The starting design was a 93-residue minibinder set against a methanol metabolism-related C-type cytochrome from Microvirga. Every structure and outcome described here was computed, and none was measured.

Target sequence: MLIACWVTFQAAAQAVRDEDGRYYAENGEPTYHIAQGGQVDWYTFNGYRRYHAACHMCHGPSGEGSMIAPPLLAPLKAMDYAGFQDIVIHGLRTVGPAQQRVMRAMGEDQNVVCNLPDIFVYLKARADGALGQLRPDNHQPKPAAAALNEAACREASRPRR

Starting design: QYSFESSYGTIYFPDESSRKQFLFLSLLFLLSKGPNFDKELEKKVKKAEKLVKKKDIKGSKKAIKEIVKLWYKKNGGDDEDADEMLKYFFKMV

Here is the predicted structure of the unmutated complex.
């Protein structure tokens, strides 16, 4: 009797592109899209830019961590967008006898808040091994909706006078 | 009180220039671990490290601005991307 160990590589459910050019997994999570030939969706490319602006100086050029901040890619494998968003917006402070883990809240930073799903999908692509650490120069053009949605986000999150 | 709150705990320094020195060296180290770190970047980082180790704060800031802009140019960013990163970094410093 042959024991056939079939590892069925079912194709991951195809991500669905919305009218704004964002991609979502079947479970509704924001996700990346990499076409045949390596073309990356624009939001994942923008996530690369925003990661290197706001996150790199603490978490490293490849998300590997540093003396002052932890690695990102391994924890991200077990984290959904809601969990990622909560930590970035509200920060994290766990202090105990064995260890401390602190990340400052970034919820008042419009550059981070209004691009947070982009940062997430970029890091998810890195964590999944779908993107290397180089700038993804082969990317979709910027959707017209991206600028409008960012402007609307910045207006909605504007500090009160 | 001269300190920096890292993820792993607060780091204390004897003076403000020592705190800045630590943060400048930390950034230079991280840039050197990135992709496309060639001999041109290496030369500039080594020069900047000398200024940082002397606690020449003004010279260090100028050198770091030049290195970050060059790092972005080699890694496919533009001056606007570099300026945004520098804004975050110097706000932290």
């Amino acid at each position: 009797m042959l024991i056939a160990c079939w590892v069925t590589f079912q194709a991951a459910a195809q991500a669905v592109r919305d009218e704004d050019g964002r991609y979502y997994a079947e479970n509704g999570e924001p996700t990346y899209h990499i076409a045949q030939g390596g073309q990356v969706d624009w939001y994942t490319f923008n996530g690369y830019r925003r990661y290197h602006a706001a996150c790199h100086m603490c978490h490293g050029p490849s998300g590997e961590g540093s003396m002052i901040a932890p690695p990102l890619l391994a924890p991200l494998k077990a984290m959904d967008y809601a969990g990622f968003q909560d930590i970035v917006i509200h920060g994290l402070r766990t202090v105990g006898p064995a260890q401390q883990r602190v990340m400052r809240a970034m919820g008042e930073d419009q550059n981070v808040v209004c691009n947070l799903p982009d940062i997430f999908v970029y890091l998810k692509a890195r964590a999944d091994g779908a993107l290397g650490q180089l700038r993804p120069d082969n990317h979709q053009p910027k959707p017209a909706a991206a600028a409008l949605n960012e402007a609307a986000c910045r207006e909605a999150s504007r500090p009160r006078r | 009180q001269y300190s920096f709150e890292s993820s792993y705990g607060t780091i204390y320094f004897p003076d403000e220039s020592s705190r800045k020195q630590f943060l400048f060296l930390s950034l230079l180290f991280l840039l050197s671990k990135g992709p496309n770190f060639d001999k041109e970047l290496e030369k500039k980082v080594k020069k900047a490290e000398k200024l940082v180790k002397k606690k020449d704060i003004k010279g260090s800031k100028k050198a770091i601005k030049e290195i970050v802009k060059l790092w972005y140019k080699k890694n496919g960013g533009d001056d606007e991307d570099a300026d945004e990163m520098l804004k975050y970094f110097f706000k932290m410093v």

The binder's first strand and the following loop lay along the target's Met67 to Pro70 loop and its Val102, with binder Ser7 forming backbone hydrogen bonds and Tyr8 resting on the loop. The binder's fourth helix covered the target helix carrying Ala53 and Met57, while its first and third helices filled in nearby. Each mutant was made from the best design so far, the baseline, and compared with it.

S7E was predicted to bind more weakly. Like the serine, the binder's new glutamate paired its backbone with target Ile68 and Val102. It added a hydrogen bond to target His59 and more packing, but lost serine's extra hydrogen bond to the Val102 backbone. A small polar side chain may fit this spot better.

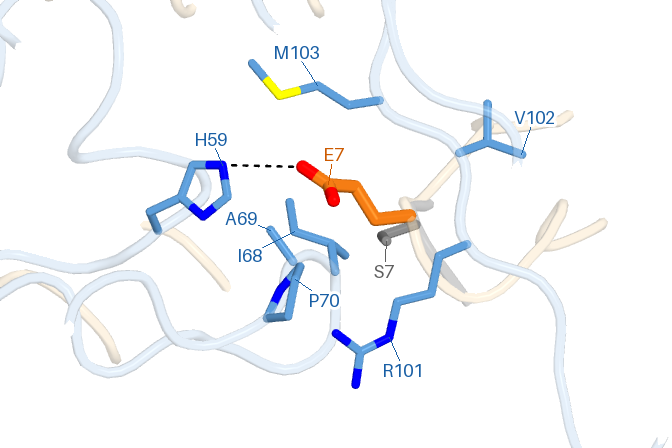
S7E near target His59, Ile68 and Val102, with the old side chain gray, the new one orange and target residues blue. The close-ups each come from a single predicted structure, whose polar contacts are dashed; the discussion ignores those that don't recur across predictions.

M92F also ranked lower. In the binder's fourth helix, methionine had touched target Met57, and phenylalanine reached Cys58 and Arg104 as well. Binder Leu30, however, lost contact with target Gly60, so the rigid ring may have nudged the surrounding interface.

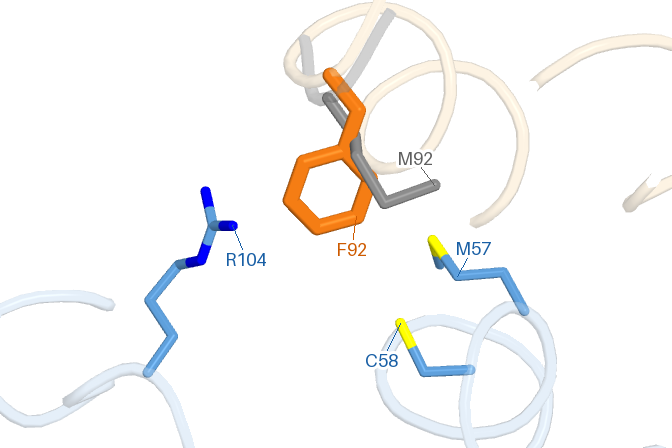
M92F with target Met57, Cys58 and Arg104.

Y88R was expected to be a far stronger binder and became the baseline. The binder's tyrosine, also in the fourth helix, had hydrogen-bonded to target Asp109. Arginine made a salt bridge there while still lying against target Ala54 and Met57. It probably suited the site because its long stem can cover a nonpolar surface while its tip meets a negative charge.

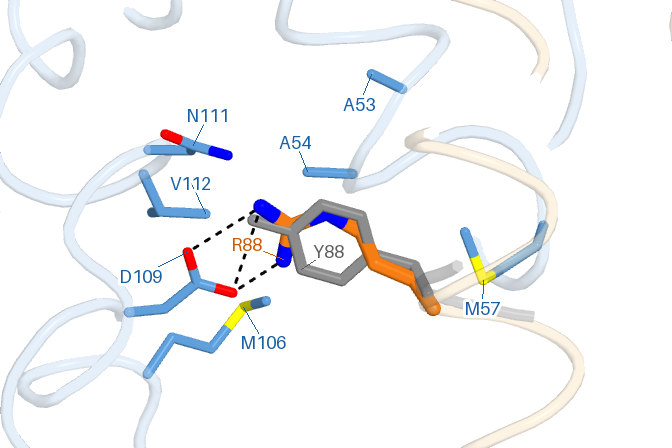
Y88R with target Ala54, Met57 and Asp109.

Predicted binding was much weaker for E66K+M85L. Binder position 66 had no lasting contact with the target before or after. Binder Met85 had nestled against target Ala53 and Met57, which the shorter leucine only grazed. That lost packing is a plausible cause, although the charge reversal could have contributed.

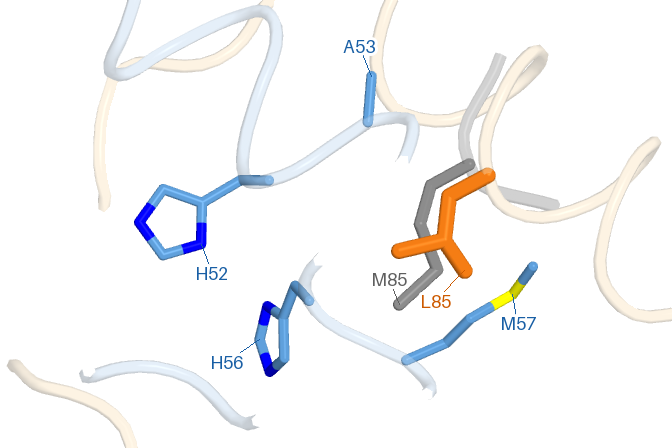
M85L with target His52, Ala53 and Met57.

L30I+R88Y was a poorer predicted binder. In the binder's first helix, Leu30 had spanned target Met57, Gly60, Pro61 and Ser66, whereas isoleucine reached only Ser66. Restoring tyrosine at binder position 88 gave up the salt bridge to target Asp109, which may be enough to explain the decline.

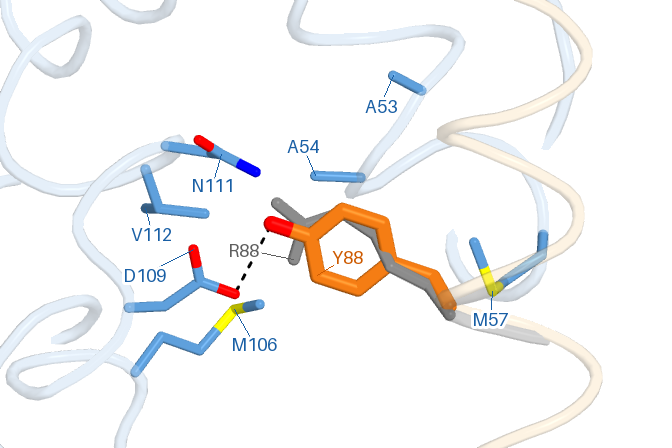
R88Y with target Ala53, Ala54, Met57 and Asp109.

Y8V+F22Y ranked far lower. Valine at binder position 8 kept touching target Ile68 and Ala69, but lost Met67, Pro70 and the hydrogen bond to the Ala69 backbone. In the binder's first helix, Tyr22 held target Met67 but not Ile68, where phenylalanine had held both. Each mutation thinned the cover over the same nonpolar loop, so either could be responsible.

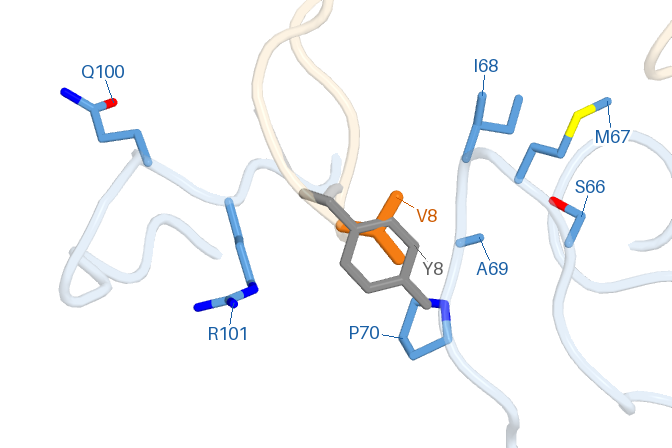
Y8V with the target loop from Ser66 to Pro70.

E5W+L30V was predicted to bind more weakly. Tryptophan in the binder's first strand still lay on target Val102, but could not replace glutamate's salt bridge to Arg93. Valine at binder position 30 touched only target His56 and Gly60. The lost charge pair may have mattered, but it was not tested alone.

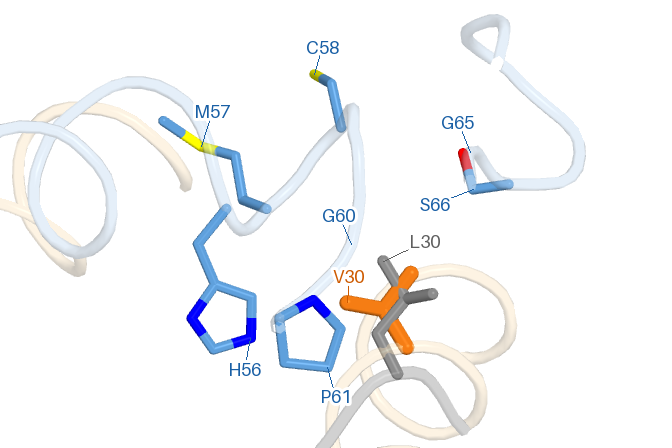
L30V with target His56, Met57, Gly60 and Pro61.

L27F left predicted binding about the same. Both side chains at this position in the binder's first helix rested on target Met57. Elsewhere, binder Leu30 gained a backbone hydrogen bond to target His56 while binder Tyr72 let go of target His52, and such shifts may have canceled out. The baseline kept its leucine.

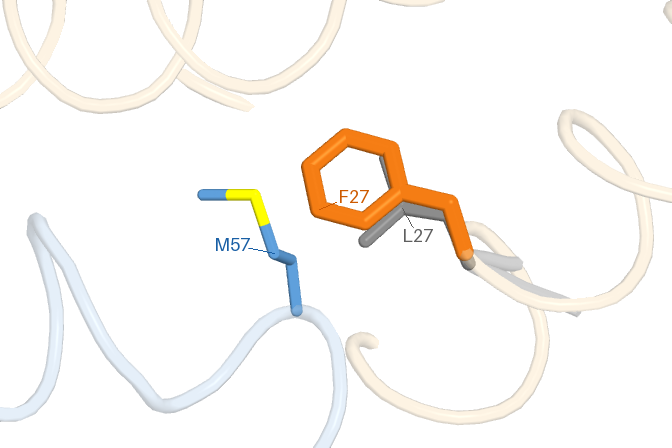
L27F with target Met57.

K33D+F89L was expected to be a weaker binder. Binder Lys33 had only brushed target Pro61, and aspartate put a negative charge near target Glu64, a likely source of repulsion. Leucine at binder position 89 still met target Met57, but binder Leu27 and Leu30 lost packing, so the cause was not clear-cut.

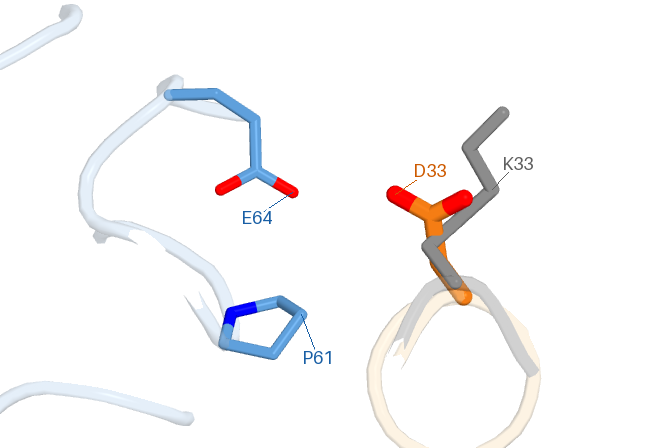
K33D with target Pro61 and Glu64.

M85I ranked much lower. Like leucine before it, isoleucine scarcely reached target Ala53 and Met57, and binder Leu27 and Leu30 lost contacts too. This single mutation suggests that the site needs methionine's long, flexible chain, and that a branched one is no substitute however hydrophobic.

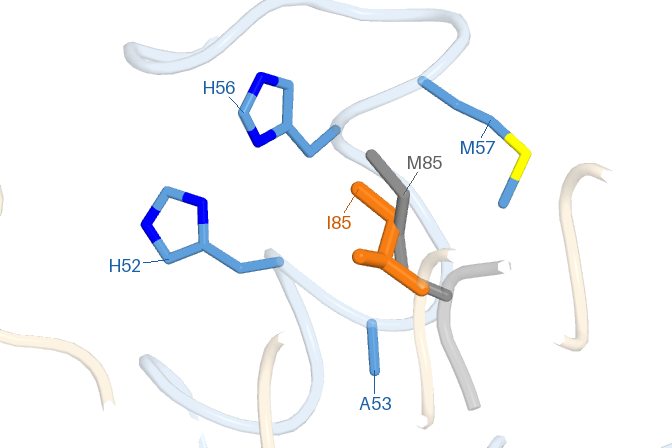
M85I with target His52, Ala53 and Met57.

For R88D+F89A, predicted binding was far weaker. Aspartate at binder position 88 faced target Asp109 with a like charge, and alanine at 89 left target Met57 with little of the cover phenylalanine had provided. New salt bridges from other binder residues to target Arg49 and Arg135 evidently did not compensate.

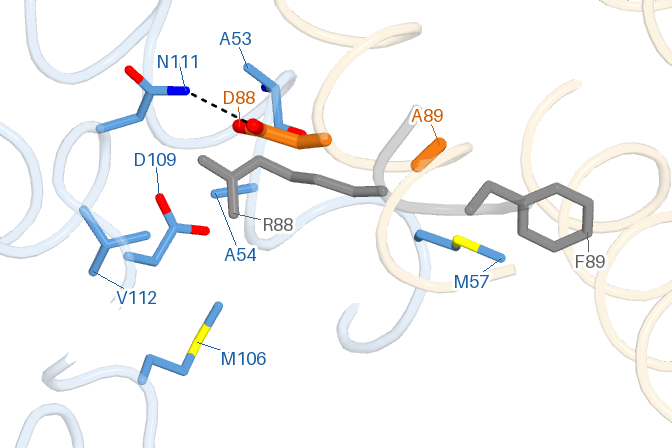
R88D+F89A with target Ala53, Met57, Asp109 and Asn111.

L30D ranked about level with the baseline and was not kept. Aspartate made only glancing contact with the target's Met57, Pro61 and Ser66, where leucine had packed, and binder Trp71 picked up Pro61. Leucine's contacts therefore seem dispensable, which cautions against blaming position 30 for the earlier paired losses.

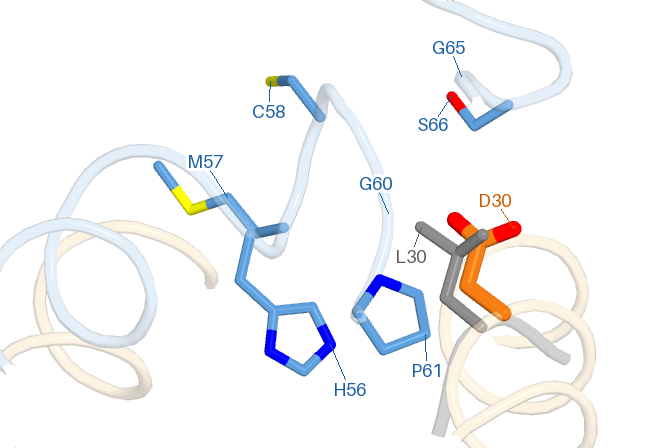
L30D with target Met57, Gly60, Pro61 and Ser66.

Y8H+L30Y was a much poorer predicted binder. Histidine at binder position 8 hydrogen-bonded to the target backbone at Ser66 and Ala69, but no longer packed against Ala69 or Pro70. Tyrosine at binder position 30 kept only Ser66 of leucine's partners and added a hydrogen bond to the target's Met67 backbone. Both replacements of binder Tyr8 thus accompanied large drops, hinting that its broad ring matters, though neither was tried alone.

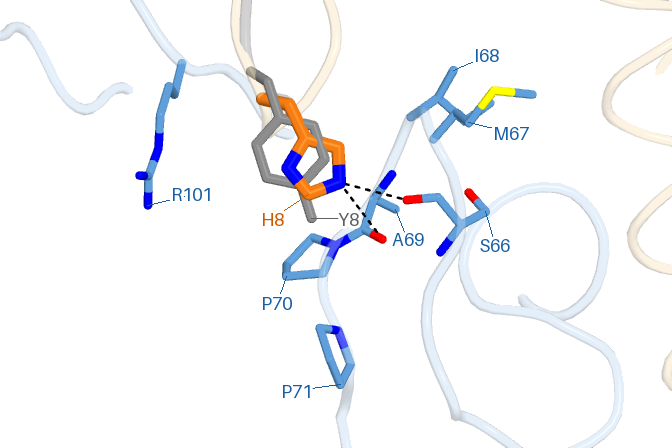
Y8H with the target loop from Ser66 to Pro71.

G77L was predicted to bind more tightly and was carried forward. The glycine, in the loop between the binder's third and fourth helices, had hardly reached target Arg135. Leucine settled against target Tyr48, Arg49 and His52, probably helping by covering their rings and the arginine's nonpolar stem.

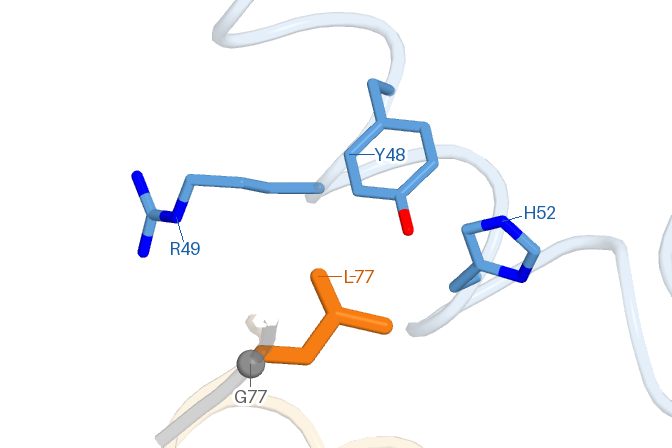
G77L with target Tyr48, Arg49 and His52.

L77Y ranked far below this new baseline. Tyrosine stayed on target Tyr48 and His52 and hydrogen-bonded to the histidine, but lost its packing on Arg49. Binder Asn75 and Arg88 also lost hydrogen bonds, to target Tyr48 and Ala53 respectively. The ring may have been too bulky for a space that leucine filled well.

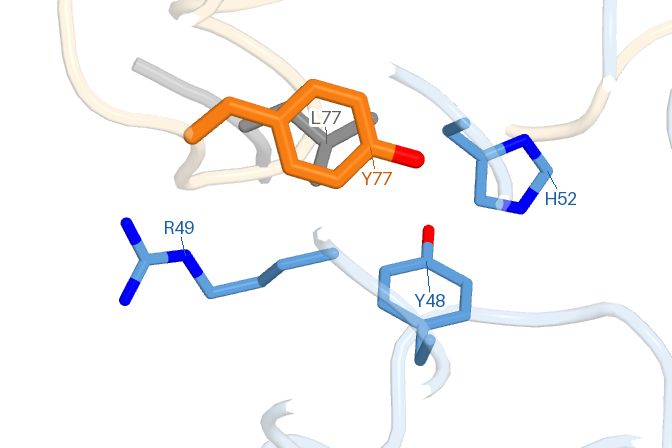
L77Y with target Tyr48, Arg49 and His52.

Y72Q made no real difference to predicted binding, and the baseline stood. Tyr72, in the binder's third helix, had leaned on target His52 and hydrogen-bonded to its backbone. Glutamine made only slight contact, suggesting that neither interaction was essential.

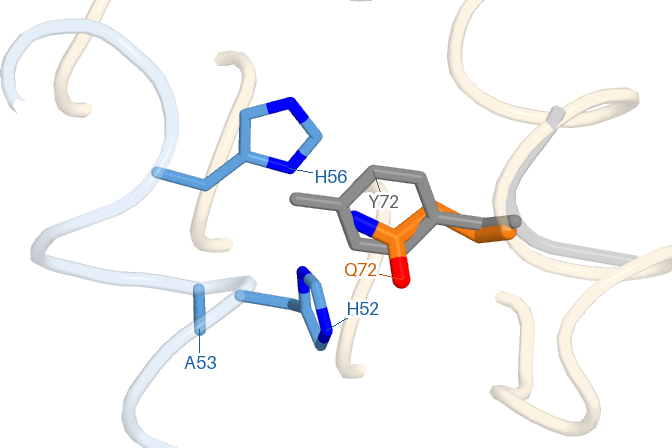
Y72Q with target His52, Ala53 and His56.

S26E+Y72F was expected to be a stronger binder and was adopted. In the binder's first helix, Ser26 had barely reached target Met67, whereas glutamate lay against it and hydrogen-bonded to its backbone. Phenylalanine at binder position 72 kept the packing on target His52 without the hydrogen bond, and binder Leu23 gained contact with target Ile68. The added grip on the target loop is a tempting explanation, but the two mutations were not separated.

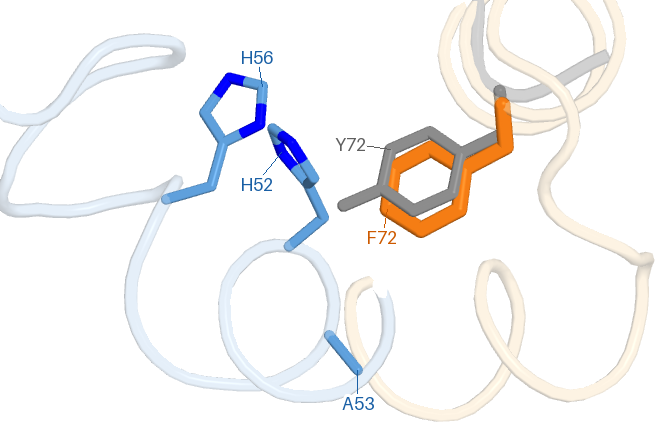
Y72F with target His52, Ala53 and His56.

The best design overall carried S26E+Y72F+G77L+Y88R. It ranked far higher than the starting design, and its interface was predicted with confidence.

Final design: QYSFESSYGTIYFPDESSRKQFLFLELLFLLSKGPNFDKELEKKVKKAEKLVKKKDIKGSKKAIKEIVKLWFKKNGLDDEDADEMLKRFFKMV

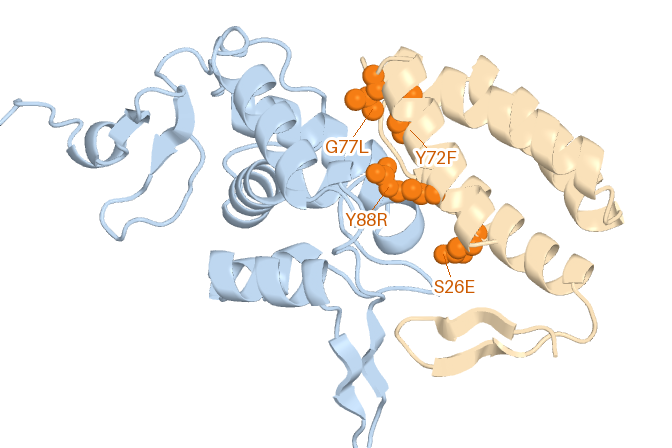
The whole final complex, with the target pale blue, the binder pale orange and the side chains that differ from the start as orange spheres.

Against this target, the predictions favor a close fit along two surfaces. On the helix around target Met57, the clearest preferences are for arginine at binder position 88 to pair with target Asp109, methionine at 85 to reach target Ala53 and Met57, and leucine at 77 to cover target Tyr48, Arg49 and His52. Along the target's Met67 to Pro70 loop and neighboring strand, they favor serine at binder position 7. Paired mutations give more tentative support to binder Tyr8 and Phe22 over that loop, Glu26 at its backbone, Glu5 opposite target Arg93 and Phe89 on target Met57. Binder positions 27, 30 and 72 each tolerated a substitution.

The predictions disfavor branched side chains at binder position 85, large rings at 77 and 92, and probably negative charges facing target Asp109 or Glu64. Extra contacts alone did not ensure a better predicted binder. The favored side chains matched the local shape and charge while leaving most neighboring contacts in place.